The target is an alpha/beta hydrolase from the Patescibacteria group.

Target sequence: MPGYSAHNKEWAKSICANLGSGHICIVHEWGHWIGGSFSLKNEVDNIMEEIGGDKVNIIAKSVGTRVTMNLIPKIINRLDKVILCGIPTKFESEPVRTLYRDNLKKLGSQNVICIQNTRDPFSPFARVKEFINSVDAKIKVIEKPRTDHEYPYYEDFKAFLAPK

Starting binder sequence: QELSEEEIEELFKRDFPPEFIDKFFKLLDKEEKGKKNESSKLFKELIELLKKYLPGRSYEELKRFVGSFFGSIIIVKEKN

The two are predicted to dock like this:
């Protein structure tokens, strides 16, 4: 069971390689990639340590998007742009809706984008669009014509993270 | 481990296992609490759920499908 998600590291490395030399790009290593267990508190603490005092952008996929919601209030003063892709969570649960709503509102709509595949098996684009619109209709939700849970959209990431 | 549009349509027609997401988060909760036997059992249950809806997939393909749900976080710092 340990290490069952390690292939996501290859996705993250590929994204980092394509962002270009103007960025320092760190792939957060989940505890269970390196022989430990998942712990939300430990993952957030380790990300905080990796960030240090630096200003950062975040790219998060899938469960990573929920972890990011817990990270935002701790780093809001150092956080610039956030990319959320493959949001997999049910939005019927009020605690989960509140978690995303409260933390996305802190960012300002111009500092966050969501990218979701049309028929993502965990949550299709239409459901994510409806939820994000209910939080803030100005947040862009970009639809991609895929039916899997793969998010190789480094050109979109690069464009959003580009300096103004 | 790409699913075709036809396979996705068949999953939606067959009611994709609605408890998958909830059970995945229960697995993460058990991992956080150090309950390794329970988390291992939940992982096996997730695989069994998927076998019903993705027949003919190997264990490694199903494992990869479960793992893709975990995703990743990338920290990007500005360089001058």
């Amino acid at each position: 069971m340990p290490g069952y998600s390690a292939h996501n590291k290859e996705w993250a490395k590929s994204i980092c390689a394509n962002l270009g030399s103007g960025h320092i790009c760190i792939v957060h290593e989940w505890g269970h990639w390196i022989g430990g267990s998942f712990s939300l508190k430990n993952e957030v603490d380790n990300i905080m340590e990796e960030i240090g005092g630096d200003k950062v952008n975040i790219i998060a996929k899938s469960v990573g998007t929920r972890v990011t919601m817990n990270l935002i209030p701790k780093i809001i003063n150092r956080l610039d742009k956030v990319i959320l892709c493959g949001i997999p969570t049910k939005f019927e649960s009020e605690p989960v809706r509140t978690l995303y709503r409260d933390n996305l509102k802190k960012l300002g709509s111009q500092n966050v984008i969501c990218i979701q595949n049309t028929r993502d098996p965990f949550s299709p684009f239409a459901r994510v669009k409806e939820f994000i619109n209910s939080v803030d209709a100005k947040i862009k939700v970009i639809e991609k014509p895929r039916t899997d849970h793969e998010y190789p959209y480094y050109e979109d990431f690069k464009a959003f993270l580009a300096p103004k | 481990q790409e699913l075709s549009e036809e396979e996705i349509e068949e999953l939606f027609k067959r009611d994709f296992p609605p408890e998958f997401i909830d059970k995945f988060f229960k697995l993460l909760d058990k991992e956080e609490k150090g309950k390794k036997n329970e988390s291992s059992k939940l992982f096996k249950e997730l695989i069994e759920l998927l076998k019903k809806y993705l027949p003919g997939r190997s264990y490694e393909e199903l494992k990869r499908f479960v793992g893709s749900f975990f995703g990743s976080i990338i920290i990007v710092k500005e360089k001058n």

All structures and effects on binding described here come from computation, not from experiment.

Step 1. Are the binder mutations L27E, E31K and F43M together likely to strengthen binding?

Prediction: No, they probably weaken it, so the starting design stays. The binder shifts, and its position 31 leaves target Phe38 for Tyr4. Binder Glu27 finds no steady partner, and Met43 keeps target Tyr4 but loses Met1. No single mutation can be blamed.

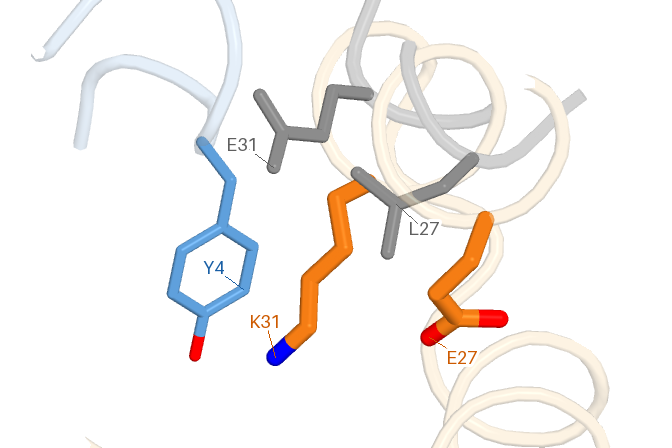
E31K and L27E near target Tyr4, with the old binder laid onto the new pose (old side chains gray, new ones orange, target residues blue). In every panel, a dashed line is a polar contact in that particular model; a bond that most other predictions lack is treated as absent in the text.

Step 2. How would you characterise the impact of E31L, F69Q and I73P on the bound state?

Prediction: It is stabilised, and this becomes the best design so far. In a shifted pose, binder Leu31 adds target Leu40 to its Phe38 contact, a plausible hydrophobic gain. Binder Gln69 trades target Val63 and Pro88 for His149. Binder Pro73, lacking a backbone NH, loses the hydrogen bond to target His28 but packs against Ile47. The credit belongs to the set.

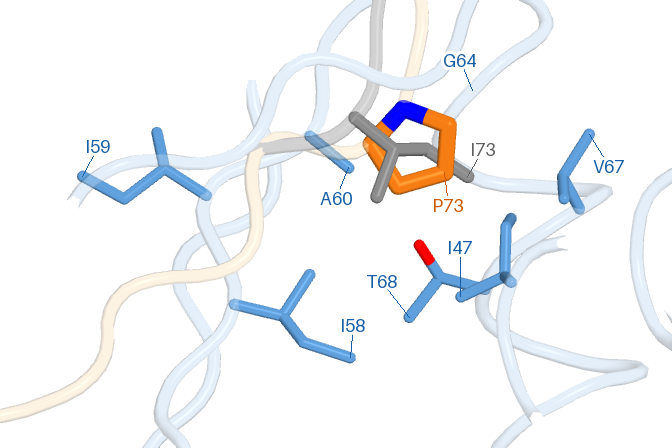
I73P among target residues including Ile47, Gly64 and Val67.

Step 3. In what direction, if any, would L31Q move binding?

Prediction: Sharply downward, so Leu31 stays. This leucine in the binder's second helix rests on target Phe38 and Leu40, whereas glutamine makes no lasting contact. The patch appears to prefer a nonpolar partner.

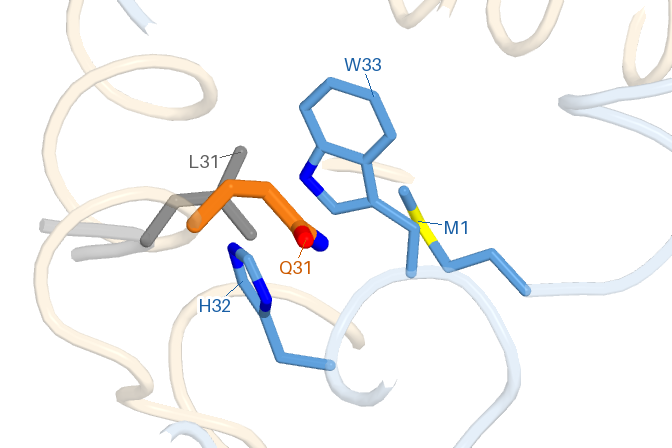
L31Q with target Met1, His32 and Trp33, the old binder laid onto the new pose.

Step 4. Does Q69M give stronger binding than the best design so far?

Prediction: No, binding weakens, and Gln69 is kept. In the binder's fourth helix, it contacts target Phe122 and His149 while its backbone hydrogen-bonds to Ser62. Methionine gives these up for target Tyr4, suggesting that this segment sits differently.

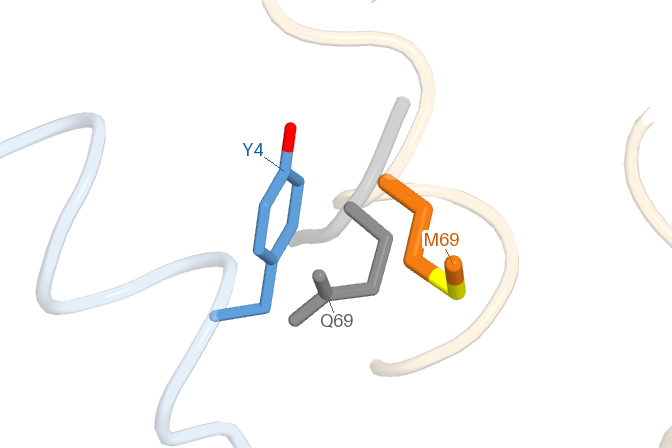
Q69M with target Tyr4, the old binder laid onto the new pose.

Step 5. Does binding rise after G71T?

Prediction: No, it falls steeply, and Gly71 remains. This loop residue leads into the binder's strand and hydrogen-bonds through its backbone to target Trp30. Threonine bonds to target Asn8 instead, and binder Gln69 loses its bond to target Ser62. The turn may need glycine's small size and flexibility.

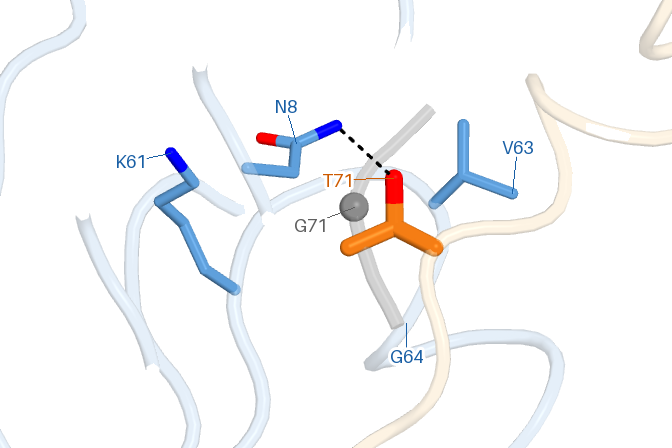
G71T with target Asn8, Lys61, Val63 and Gly64.

Step 6. Is L28V likely to strengthen binding?

Prediction: No, it probably weakens it greatly, so it is dropped. Leu28, in the binder's second helix, spans target Val63, Arg66 and Pro88. Valine touches only Arg66 and is presumably too short to fill the space.

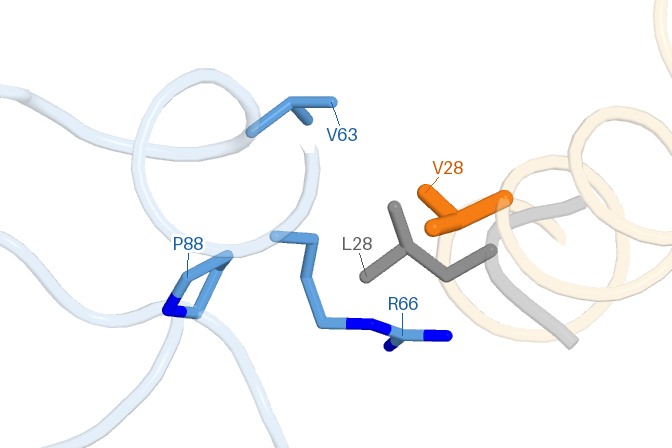
L28V with target Val63, Arg66 and Pro88.

Step 7. What impact do L28A, I74A and V76A have on the bound state?

Prediction: It is severely destabilised, and all three are discarded. No reliable placement of the binder emerges, so new contacts cannot be described. Besides shortening Leu28, the step trims binder Ile74, which lay against target Trp11, Ala12 and Ile59, and binder Val76, which met target Leu19, His23, Asn57 and Ile59. Losing so much nonpolar surface at once is a likely cause.

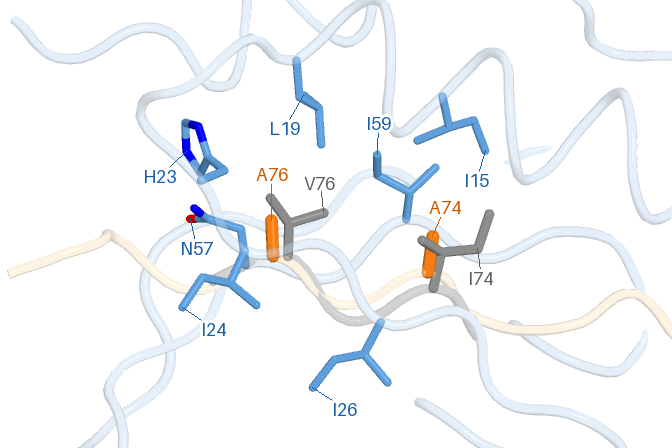
I74A and V76A with target residues including Ile15, Leu19, His23 and Ile59.

Step 8. Which way, if at all, would I21H, F25W and R57N move binding?

Prediction: Far downward, and none is retained. The pose changes, and binder His21 only grazes target Lys90, where isoleucine had packed against Phe122. Binder Trp25 keeps target Pro88 and gains Arg66 but loses Thr89, Lys90 and Phe122. Binder position 57 has little contact either way. Disturbed packing around target Phe122 may explain the combined loss.

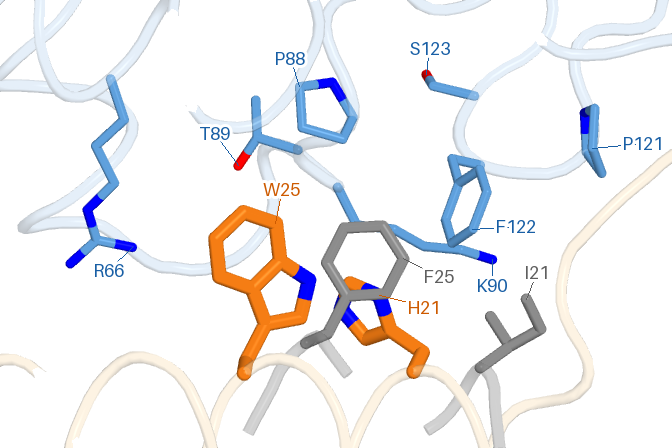
F25W and I21H with target residues including Arg66, Pro88, Lys90 and Phe122.

Step 9. Does E32Q bind more strongly than the best design so far?

Prediction: Yes, and it is carried forward. Glu32, in the binder's second helix, formed a salt bridge with target Arg66. Glutamine packs against that arginine and hydrogen-bonds to both it and target Asn70. An amide can donate as well as accept hydrogen bonds, which may suit this pair better than a charge does.

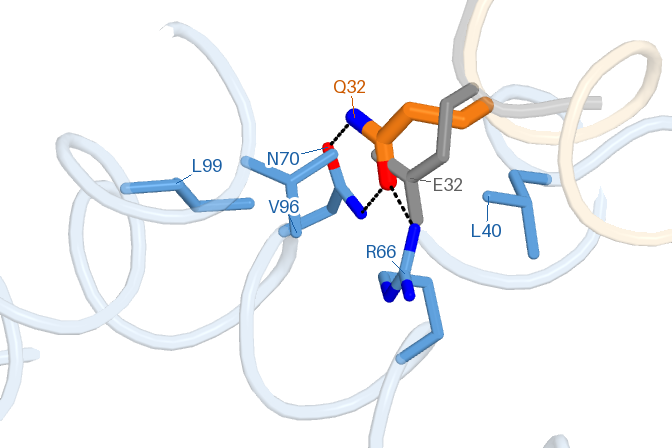
E32Q with target residues including Arg66 and Asn70.

Step 10. Does binding rise after E9I, S39A and P73V?

Prediction: Yes, it rises, giving a new best design so far. Binder Val73 restores the backbone hydrogen bond to target His28, and neighbouring binder Ser72 regains its bond to target Lys61. Binder position 39 touches target Phe38 before and after, while binder position 9 has no steady contact. Repaired strand pairing is a plausible cause, though P73V is not tested alone.

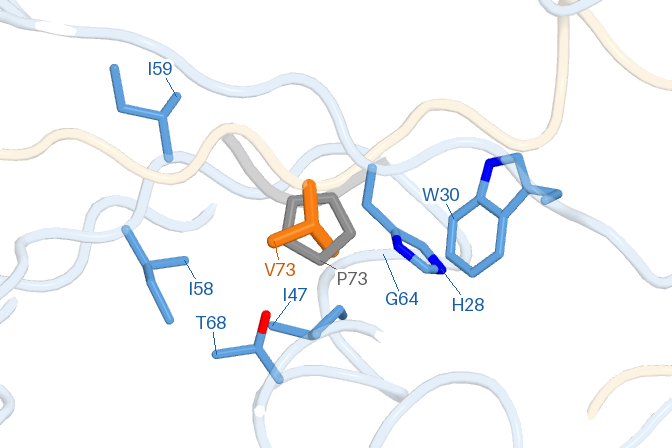
P73V with target residues including His28, Ile47 and Gly64.

Step 11. Is I75A likely to strengthen binding?

Prediction: No, it is probably neutral, and Ile75 stays. Alanine keeps the binder strand's backbone bond to target Ile26 but loses packing against Ile26, Ile47, Glu50, Ile51 and Val56. The contacts do not explain why this costs so little.

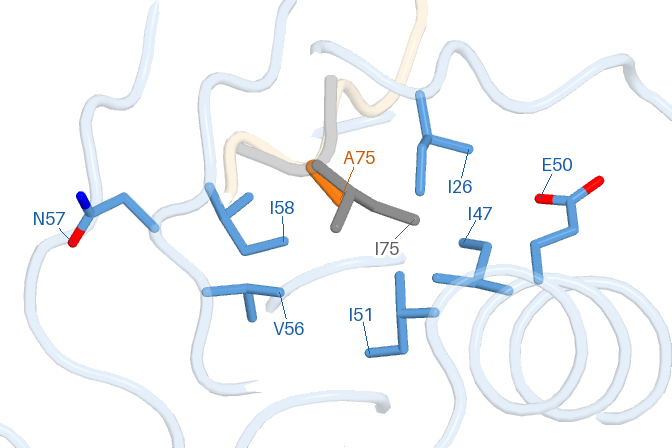
I75A with target residues including Ile26, Ile47, Ile51 and Val56.

Step 12. How do R14Q, V76W and K77R affect the bound state?

Prediction: It is destabilised, so the set is dropped. Binder Gln14 adds a hydrogen bond to target Thr147. On the binder's strand, Trp76 gains target Cys25 but loses Ile59 and Leu161. Binder Arg77 keeps the salt bridge to target Asp54 but loses Ile26, Glu50, Ile51 and Val56. The larger side chains may fit poorly, but their effects cannot be separated.

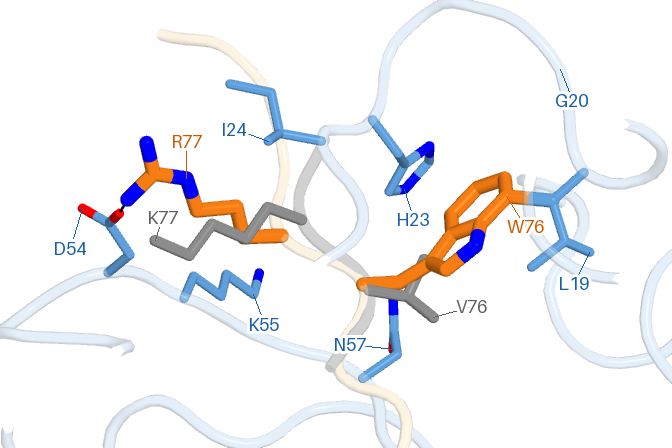
V76W and K77R with target residues including Leu19, His23, Ile24 and Asp54.

Step 13. In what direction, if any, would F25N move binding?

Prediction: Steeply downward, so Phe25 is kept. From the binder's second helix, its ring covers target Pro88, Thr89, Lys90 and Phe122. Asparagine contacts only target Phe91. A small polar group seems a poor substitute for that broad nonpolar face.

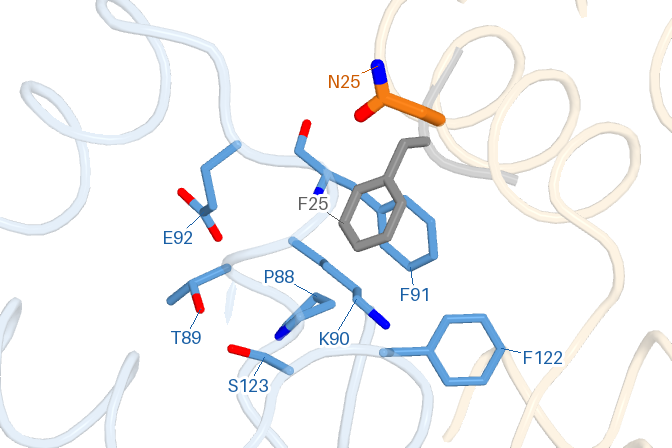
F25N with target residues including Pro88, Lys90, Phe91 and Phe122.

Step 14. Does S72Y give stronger binding than the best design so far?

Prediction: No, binding is about equal, and Ser72 stays. On the binder's strand, tyrosine trades serine's contact with target Asn8 and hydrogen bond to His28 for packing against Ile15, Ala60 and Lys61. The backbone bond to target Lys61 survives, and the gains and losses may cancel.

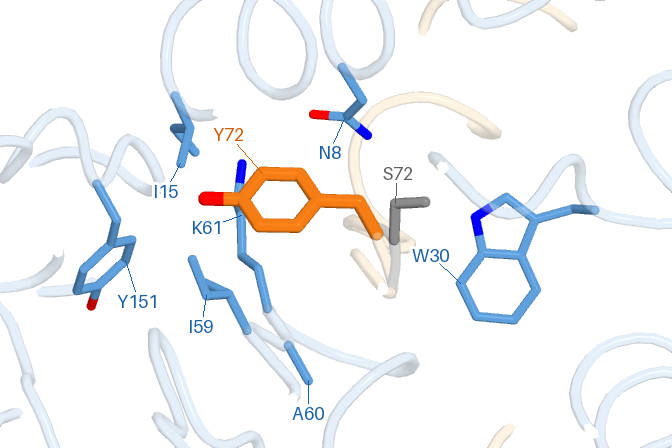
S72Y with target residues including Asn8, Ile15, Ala60 and Lys61.

Step 15. Does binding rise after I21F?

Prediction: No, it falls sharply, and Ile21 remains in the binder's second helix. Phenylalanine keeps the contact with target Phe122 and adds Pro121, so the local contacts do not explain the drop. Its bulk may nudge the helix, since binder Gln32 stops packing against target Arg66.

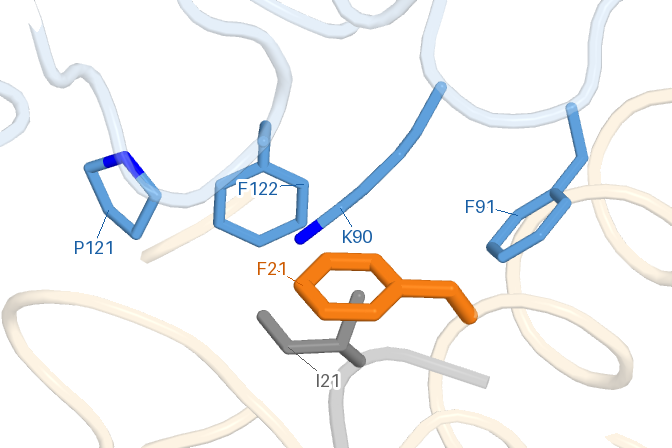
I21F with target Lys90, Phe91, Pro121 and Phe122.

Step 16. Are F25Q, R64L and F70M likely to strengthen binding?

Prediction: No, they probably weaken it greatly, and none is kept. Binder Gln25, like asparagine earlier, contacts only target Phe91. Binder Leu64 loses arginine's packing against target Gly3 and only brushes Tyr4 and Ser5. Binder Met70 holds target Val63 but loses Trp33. Removing Phe25 could account for much of this, leaving the other two mutations unresolved.

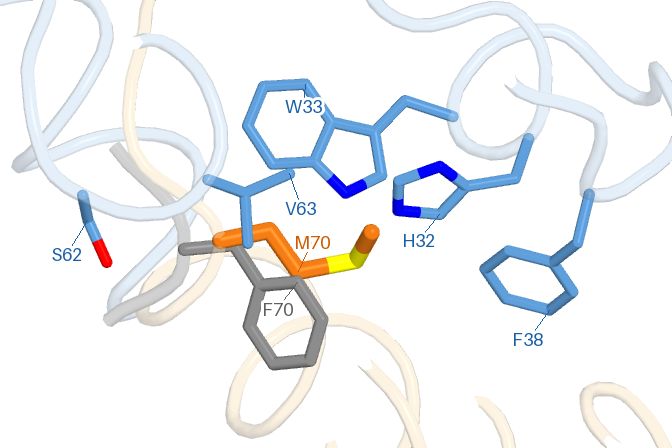
F70M with target residues including Trp33, Phe38 and Val63.

Step 17. How would you characterise the impact of F25G on the bound state?

Prediction: It is destabilised, so Phe25 stays. Glycine loses all the ring's packing and merely brushes target Phe91, again suggesting that the ring matters. The contacts leave unclear why the penalty is smaller than with asparagine.

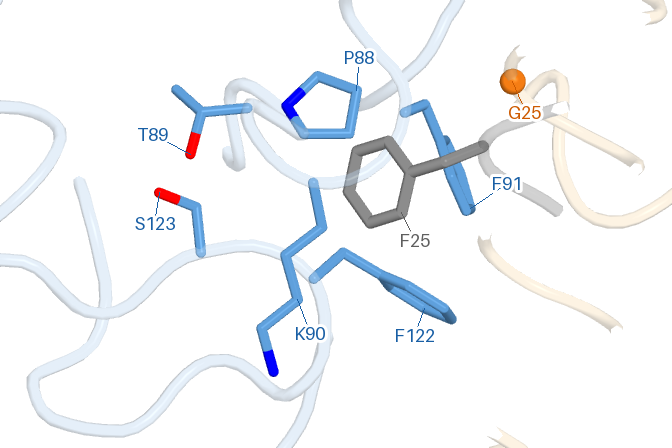
F25G with target residues including Pro88, Lys90, Phe91 and Phe122.

Step 18. Which way, if at all, would I74Y move binding?

Prediction: Downward, and Ile74 is retained. Tyrosine keeps the binder strand's pairing with target Ile59, hydrogen-bonds to the Asn8 backbone and reaches Val27, but loses Ile15 and Cys25. Binder Gly71 also loses its bond to target Asn8. This largely nonpolar site seems better suited to a compact aliphatic side chain.

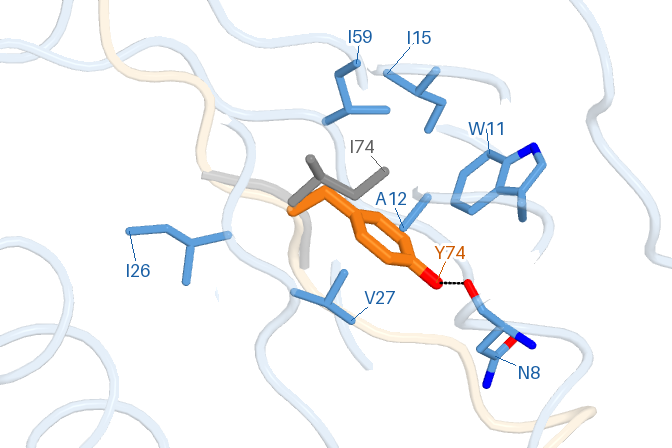
I74Y with target residues including Asn8, Trp11, Ile15 and Val27.

The best design overall comes from step 10 and is predicted to bind far better than the start, with a confidently modelled interface. It carries E9I, E31L, E32Q, S39A, F69Q and I73V, the last reached by way of proline.

Final binder sequence: QELSEEEIIELFKRDFPPEFIDKFFKLLDKLQKGKKNEASKLFKELIELLKKYLPGRSYEELKRFVGSQFGSVIIVKEKN

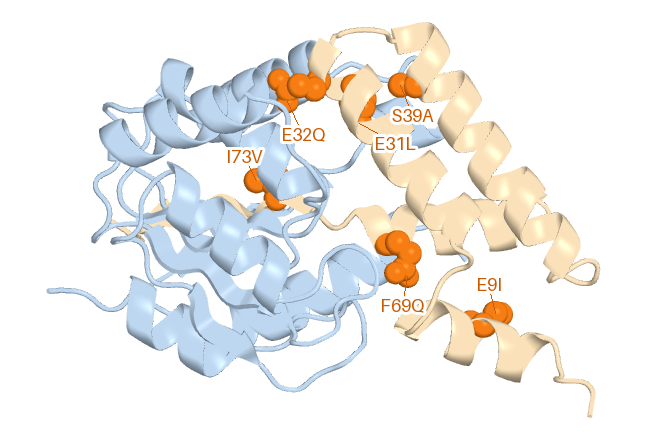
The final complex, with the target pale blue, the binder pale orange and side chains that differ from the start as orange spheres.

For this target, the predictions favor a binder that combines a nonpolar helix face with a paired strand. On the helix, they favor Ile21 and Phe25 against target Phe122 and the Pro88 loop, Leu28 reaching target Arg66 and Pro88, and Leu31 on target Phe38 and Leu40. At binder position 32, a neutral amide is preferred to glutamate beside target Arg66 and Asn70.

Leading into the strand, binder Gln69 fares better than methionine, and Gly71 better than threonine. The strand forms backbone bonds with target Ile24, Ile26, His28, Asn57, Ile59 and Lys61. Isoleucine is favored at binder position 74, while Val73, Val76 and Lys77 have support only from combined mutations. Binder positions 72 and 75 tolerate tyrosine and alanine, respectively, without gain.

The predictions argue against replacing the binder's Phe25, shortening Leu28, making position 31 polar, adding a branched side chain at 71, or placing aromatic rings at 21 and 74.